# Nanobody design against an Amoebophrya Roadblock/LAMTOR2 domain protein

The target was a Roadblock/LAMTOR2 domain-containing protein from an unclassified Amoebophrya, and the binder was a nanobody. Nothing here was measured in a lab: the structures were modelled, and each effect was judged by how a structure prediction model rated the interface.

Target sequence: MTDIFTYMDKLVAETDGLRSIAVADRDGVAVLRAPQAANLQMSDLQSEQILTTIFSLTTDQTTKVKLLGNCRSICLMHDDATVLQGNFGPLVITLNAQRQCHIAELTEVLQDLKEVLSQAKEVIAREIDNW

Starting nanobody: QVQLVESGGGLVQAGGSLKVSCAASGRSISDYNLAWFRQAPGKEREFVSGIILRDLILYADSVKGRFTISRDNTKNTVSLQMDSLKPEDTAVYYCAATSPERGRFRRPDEYDYWGQGTQVTVSS

Nanobody residues are numbered sequentially along the chain, not by an antibody scheme. In the starting model, the nanobody sat on helical target surface rich in acids. CDR3 supplied most of the contacts: R104 paired with the target's E105 and E108, R106 with D112, and R107 with E105, while F105 lay against Y7 and D112. In CDR2, L53 rested on Y7 and L58 on E115, and framework K64 formed a salt bridge with E115. Two binder acids sat near target acids: D55 near D3, and E110 near E14. Each round tested its edits on the best design so far, the baseline.

## 1. R102→N with R104→Y

Both edits were in CDR3. R102 lay against the target's E14. R104 did much more, with salt bridges to E105 and E108, hydrogen bonds to E14 (through its backbone) and T15, and packing against V109.

R102→N + R104→Y and binding to the target: predicted downward. The baseline stayed as it was. The variant's interface was not modelled confidently enough to read new contacts. A likely reason is that two positive charges were lost facing an acidic surface, though the pair can't be separated.

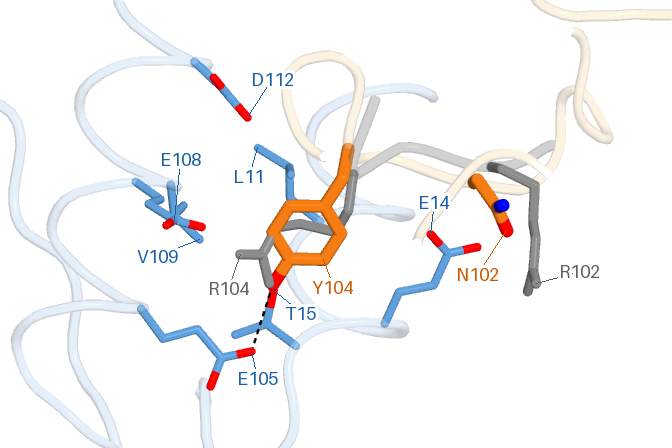
Close-up of R102→N and R104→Y, with the old side chains in gray, the new ones in orange and target residues including E14, E105 and E108 in blue. The close-ups each come from a single predicted structure, whose polar contacts are dashed; the text counts only contacts that most of the models share.

## 2. R102→N with F105→E

R102→N returned, now beside F105→E. R102 still lay against E14, and the F105 ring touched the target's Y7 and D112.

When the two edits were applied, contact with the target was predicted to weaken, and the baseline was kept. No reliable placement emerged for either new side chain. F105→E probably put a negative charge near D112, itself an acid, while R102→N removed a positive one near E14.

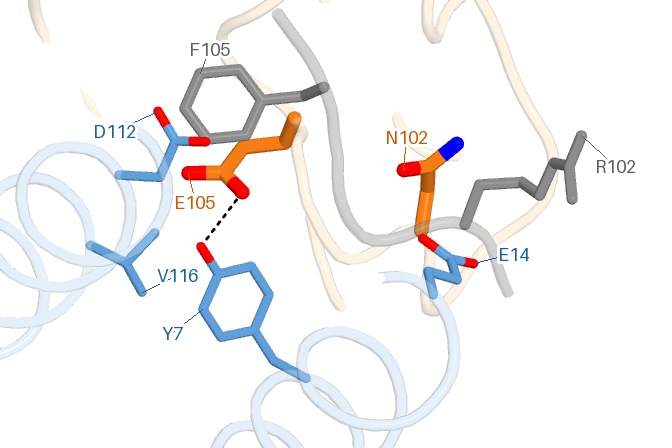
Close-up of R102→N and F105→E, with the target's Y7, E14 and D112.

## 3. E101→Q with R106→Q

Both CDR3 edits swapped a charged side chain for a neutral one. E101 made only marginal contact with the target's K10 and E14, whereas R106 packed against D112 and formed a salt bridge with it.

The double variant's affinity for the target was estimated to be lower than the baseline's, so it was not carried forward. Its contacts could not be read with confidence. The loss of charge pairing with D112 is a plausible cause, since glutamine is uncharged.

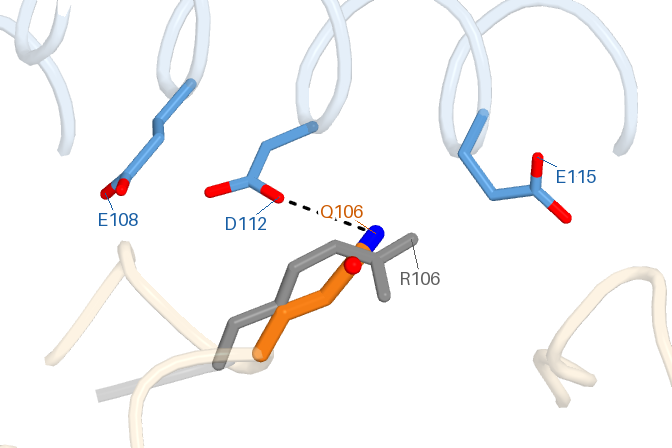
Close-up of R106→Q, with the target's E108, D112 and E115.

## 4. R54→E with G103→V

R54, in CDR2, had no steady contact with the target. G103, in CDR3, had no side chain to offer, but its backbone hydrogen-bonded to Y7 and E14.

With R54→E and G103→V introduced, the predicted affinity of the binder for the target rose, and the pair became the new baseline. V103 now packed against Y7, K10, L11 and E14 and kept its backbone bond to E14, while E54 touched M1. There were costs: P100 lost its backbone bond to K10, and R104 lost its backbone bond to E14 and its packing on V109. Valine's added hydrophobic surface beside Y7 and L11 probably helped, but R54→E was not tested alone.

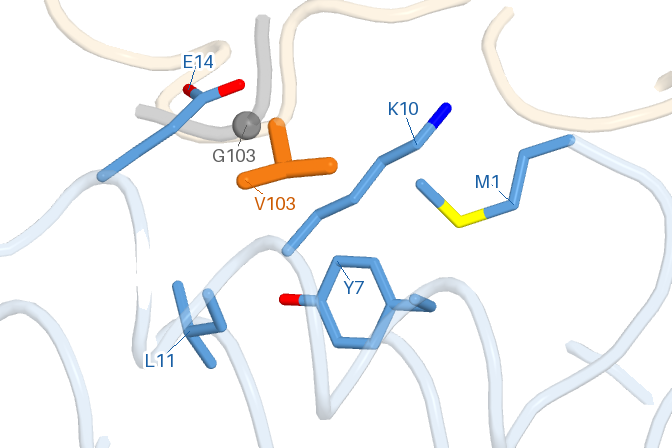
Close-up of G103→V, with the target's Y7, K10, L11 and E14.

## 5. L56→I with E101→D

Both edits were conservative. L56, in CDR2, packed against the target's V116 and Q119. E101, in CDR3, now formed a salt bridge with K10.

L56→I + E101→D and binding to the target: predicted strongly upward. Both edits were carried forward. I56 and D101 kept the same partners as their predecessors. Elsewhere, I57 gained a backbone hydrogen bond to Q119, and F105 shifted its packing from D112 to Y7. These changes are too small to explain so large a gain, and the credit can't be divided.

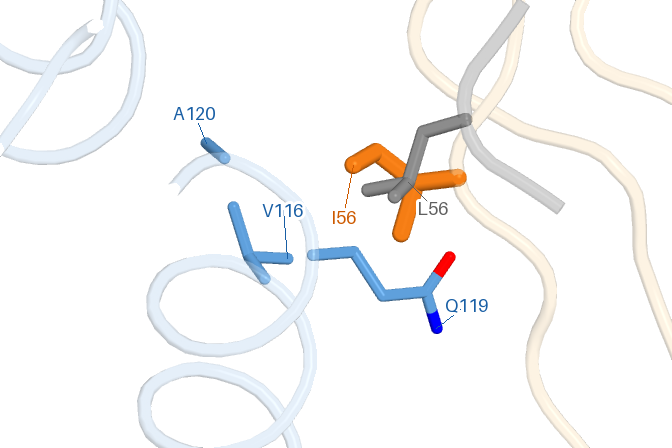
Close-up of L56→I, with the target's V116, Q119 and A120.

## 6. F105→H with R106→L

These were neighbouring CDR3 positions. F105 packed against Y7. R106 touched E108 and D112, with a salt bridge to the latter.

When both edits were applied, contact with the target was predicted to weaken greatly, and the baseline stood. The new side chains could not be placed reliably. Leucine cannot pair with D112's charge, which may account for part of the drop.

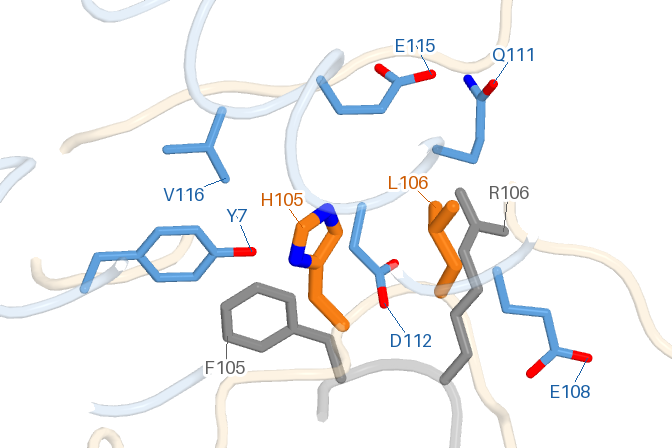
Close-up of F105→H and R106→L, with the target's Y7, E108 and D112.

## 7. L53→F with E110→D

L53, in CDR2, packed against the target's Y7 and V116. E110, in CDR3, sat near E14, negative facing negative.

The double variant's affinity was estimated to be far lower than the baseline's, and it was dropped. F53 held the same two partners, and D110 no longer sat close to E14. Around them, I56 lost V116, I57 lost its backbone bond to Q119, and V103's backbone bond moved from E14 to Y7, while D55 and D101 each gained a hydrogen bond. The larger phenylalanine may have disturbed its CDR2 neighbours, but the contacts don't account for the size of the fall.

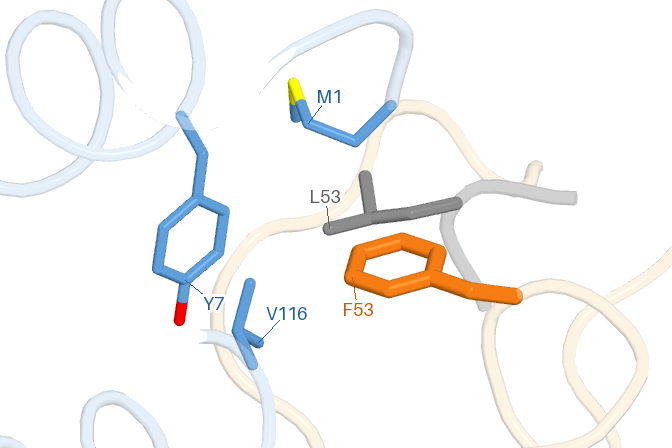
Close-up of L53→F, with the target's M1, Y7 and V116.

## 8. R107→L with E110→K

Both positions were in CDR3. R107 formed a salt bridge with E105, and E110 was still the acid near the target's E14.

With R107→L and E110→K introduced, the predicted affinity fell sharply, and the baseline was unchanged. L107 only grazed E108, and K110 found no steady partner, even with E14 nearby. The lost charge pairing at 107 is the likeliest visible cause.

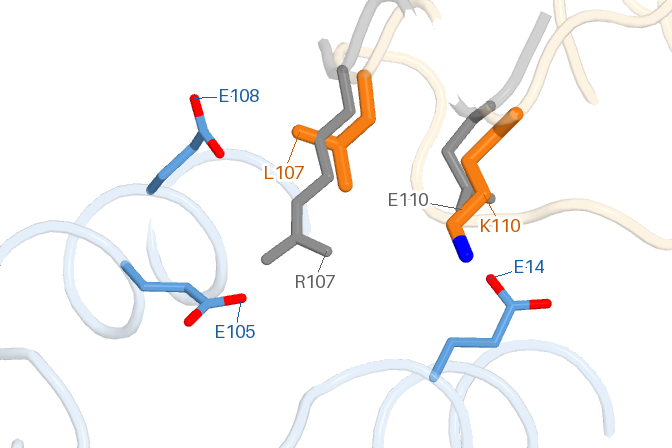
Close-up of R107→L and E110→K, with the target's E14, E105 and E108.

## 9. V103→Q with R106→N

V103, gained in round 4, packed against Y7, K10, L11 and E14. R106 held its salt bridge to D112.

V103→Q + R106→N and binding to the target: predicted strongly downward. Neither edit was kept. The model gave no trustworthy view of the new contacts. Glutamine is a polar replacement in a partly hydrophobic spot, and asparagine has no charge to offer D112; either could have contributed.

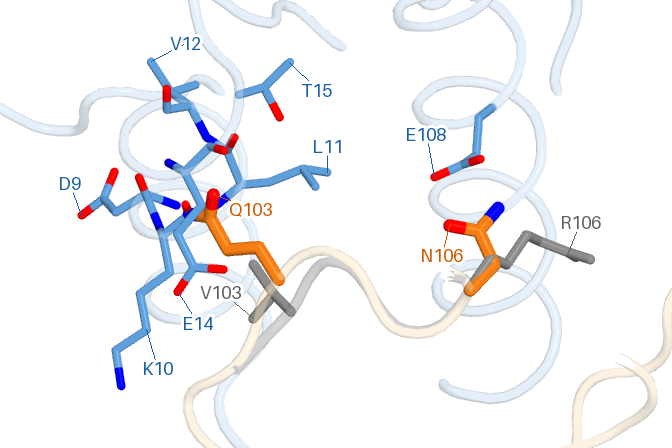
Close-up of V103→Q and R106→N, laid onto the earlier design's pose, with the target's K10, L11, E14 and E108.

## 10. L53→V with R106→H

L53 packed against the target's Y7 and V116, and R106 against E108 and D112, with its salt bridge to D112.

When the pair was applied, contact with the target was predicted to weaken greatly, so the baseline remained. Again, the new contacts were too uncertain to interpret. Valine is smaller than leucine and would probably fill less of the space by Y7, while histidine is a less dependable positive charge than arginine.

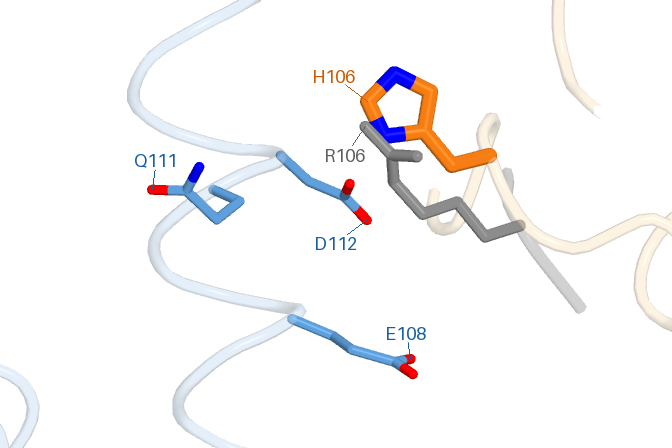
Close-up of R106→H, with the target's E108, Q111 and D112.

## 11. F105→Y

This round tested a single edit. F105, in CDR3, packed against the target's Y7.

The F105→Y variant's affinity was estimated to be higher than the baseline's, and it became the new baseline. Y105 packed against D112 and hydrogen-bonded to it. Nearby, I52 gained contact with Y7 and L58 with V116, while L53 lost V116, V103 lost its packing on E14, and R106 lost its packing on E108. With no other edit present, the gain belongs to this one; tyrosine probably helped by keeping the aromatic ring and adding a hydroxyl able to bond with an acid.

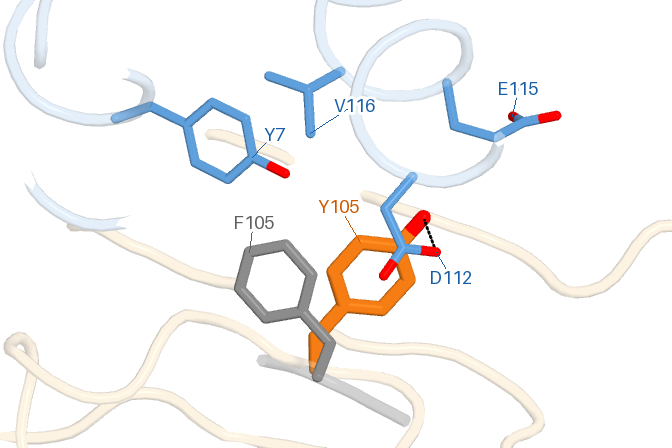
Close-up of F105→Y, with the target's Y7, D112, E115 and V116.

## 12. Y59→R with R106→H

Y59, in CDR2, made slight contact with E115. R106 packed against D112 and formed a salt bridge with it.

With Y59→R and R106→H introduced, the predicted affinity fell, and the baseline was retained. R59 touched E115 as lightly as Y59 had. H106 hydrogen-bonded to E108 and D112, but the salt bridge was gone, and R107 lost its packing on E108. The hydrogen bonds apparently did not make up for the missing charge pair.

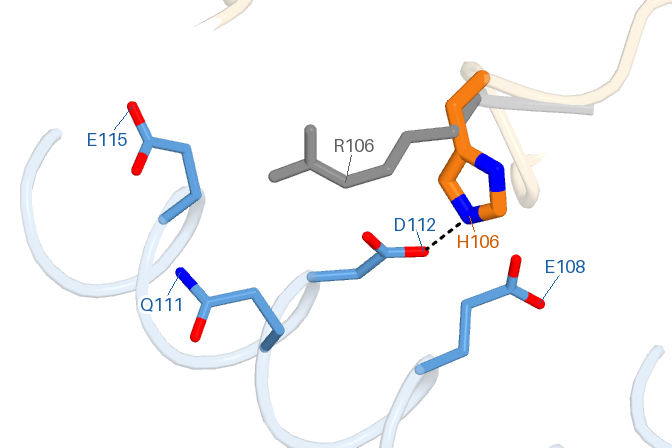
Close-up of R106→H, with the target's E108, D112 and E115.

## 13. D101→K with V103→L

D101 formed a salt bridge with the target's K10. V103 packed against Y7, K10 and L11, with a backbone bond to E14.

D101→K + V103→L and binding to the target: predicted strongly downward. The baseline did not change. No dependable contacts could be read. Lysine at 101 would set positive against positive at K10, a likely problem; the effect of the bulkier leucine remains unknown.

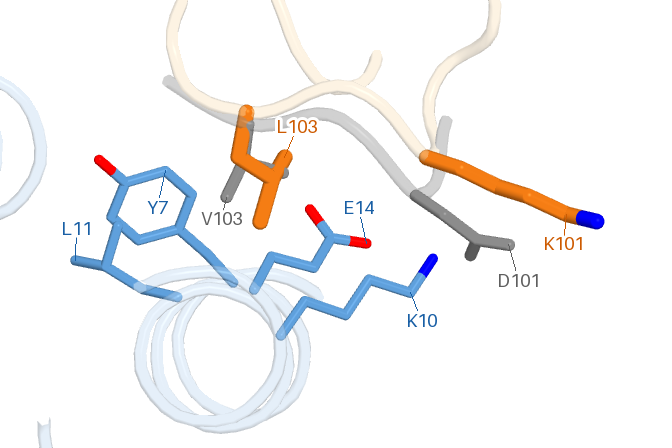
Close-up of D101→K and V103→L, with the target's Y7, K10, L11 and E14.

## 14. D55→Y with R104→Y

D55, in CDR2, had no steady target contact in this baseline. R104 still bridged to E105 and E108 and hydrogen-bonded to T15 and, through its backbone, to E14.

When both edits were applied, contact with the target was predicted to weaken greatly, and neither was kept. Y55 gained packing and a hydrogen bond at M1, and Y104 kept hydrogen bonds around E14 and T15. Both salt bridges from 104 disappeared, however, as did the one from R102 to E14. Tyrosine's lack of charge at 104 is the probable weakness.

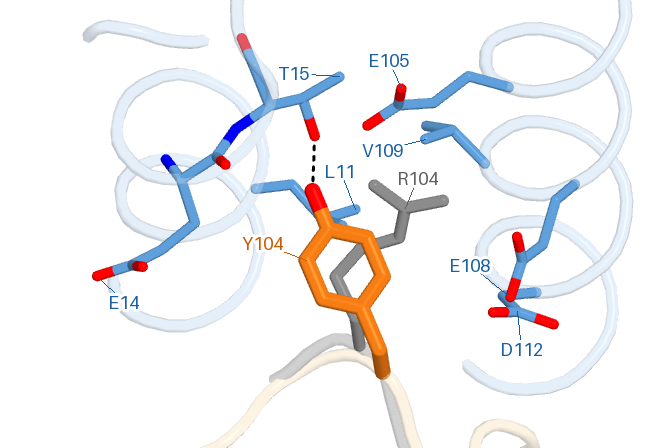
Close-up of R104→Y, with the target's E14, T15, E105 and E108.

## 15. D55→T with D101→E

D55 again had no steady contact, although the target's D3 lay in its neighbourhood in the starting model. D101 held its salt bridge to K10.

The double variant's affinity was estimated to be higher than the baseline's, and both edits were carried forward. T55 hydrogen-bonded to D3, E101 kept the bridge to K10, and I56 gained packing against D3. Replacing an acid with a neutral, polar side chain near D3 probably helped, though D101→E was not separated from it.

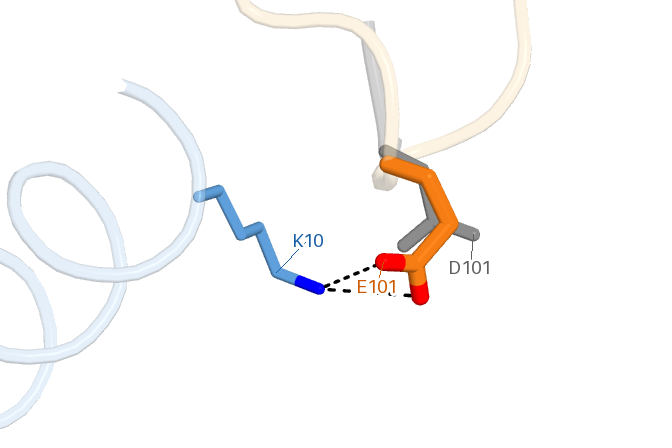
Close-up of D101→E, with the target's K10.

## The final design

The design from round 15 was the overall best, with a predicted affinity far above the starting nanobody's. It differed from the start by R54→E, D55→T, L56→I, G103→V and F105→Y; position 101 had returned to its original glutamate.

Final nanobody: QVQLVESGGGLVQAGGSLKVSCAASGRSISDYNLAWFRQAPGKEREFVSGIILETIILYADSVKGRFTISRDNTKNTVSLQMDSLKPEDTAVYYCAATSPERVRYRRPDEYDYWGQGTQVTVSS

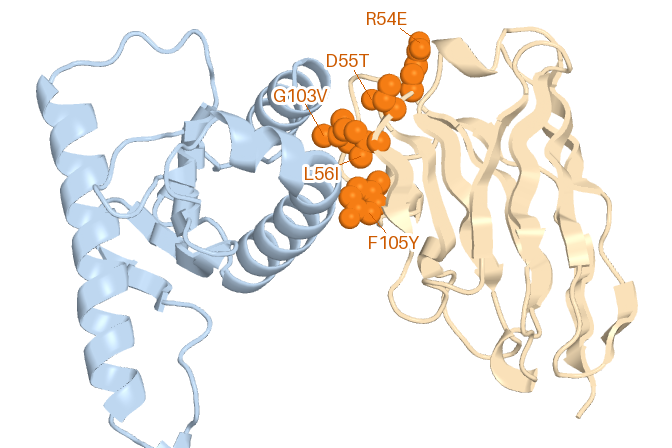
The whole final complex, with the target in pale blue, the binder in pale orange and the side chains that differ from the start as orange spheres.

## What this target wants from a binder

The predictions favor a positively charged CDR3 against the target's acids. R104 faced E105 and E108, R106 faced D112, and R107 faced E105 and E108. Every replacement tried at these positions lost, as did R102→N near E14. All of those edits came in pairs, so the evidence is consistent rather than isolated. Position 101 is the exception: it faced K10, and either acid served there, while glutamine and lysine appeared only in losing pairs.

Between the charges, the predictions favor a compact hydrophobic residue at 103, where valine met Y7, K10 and L11. Leucine and glutamine there both featured in losing pairs. At 105, tyrosine is the best-supported choice, because it was tested alone and reached D112.

In CDR2, leucine at 53 and isoleucine at 56 suited the surface around Y7 and V116, and threonine at 55 suited D3. Phenylalanine and valine at 53 fared badly, but only alongside other edits.

The predictions advise against removing arginines that face acids, placing a new acid near D112, or placing a positive charge near K10. They also caution against assuming that an apparent charge clash is worth fixing: E110 stayed near E14 in the final design, and both pairs that changed it lost.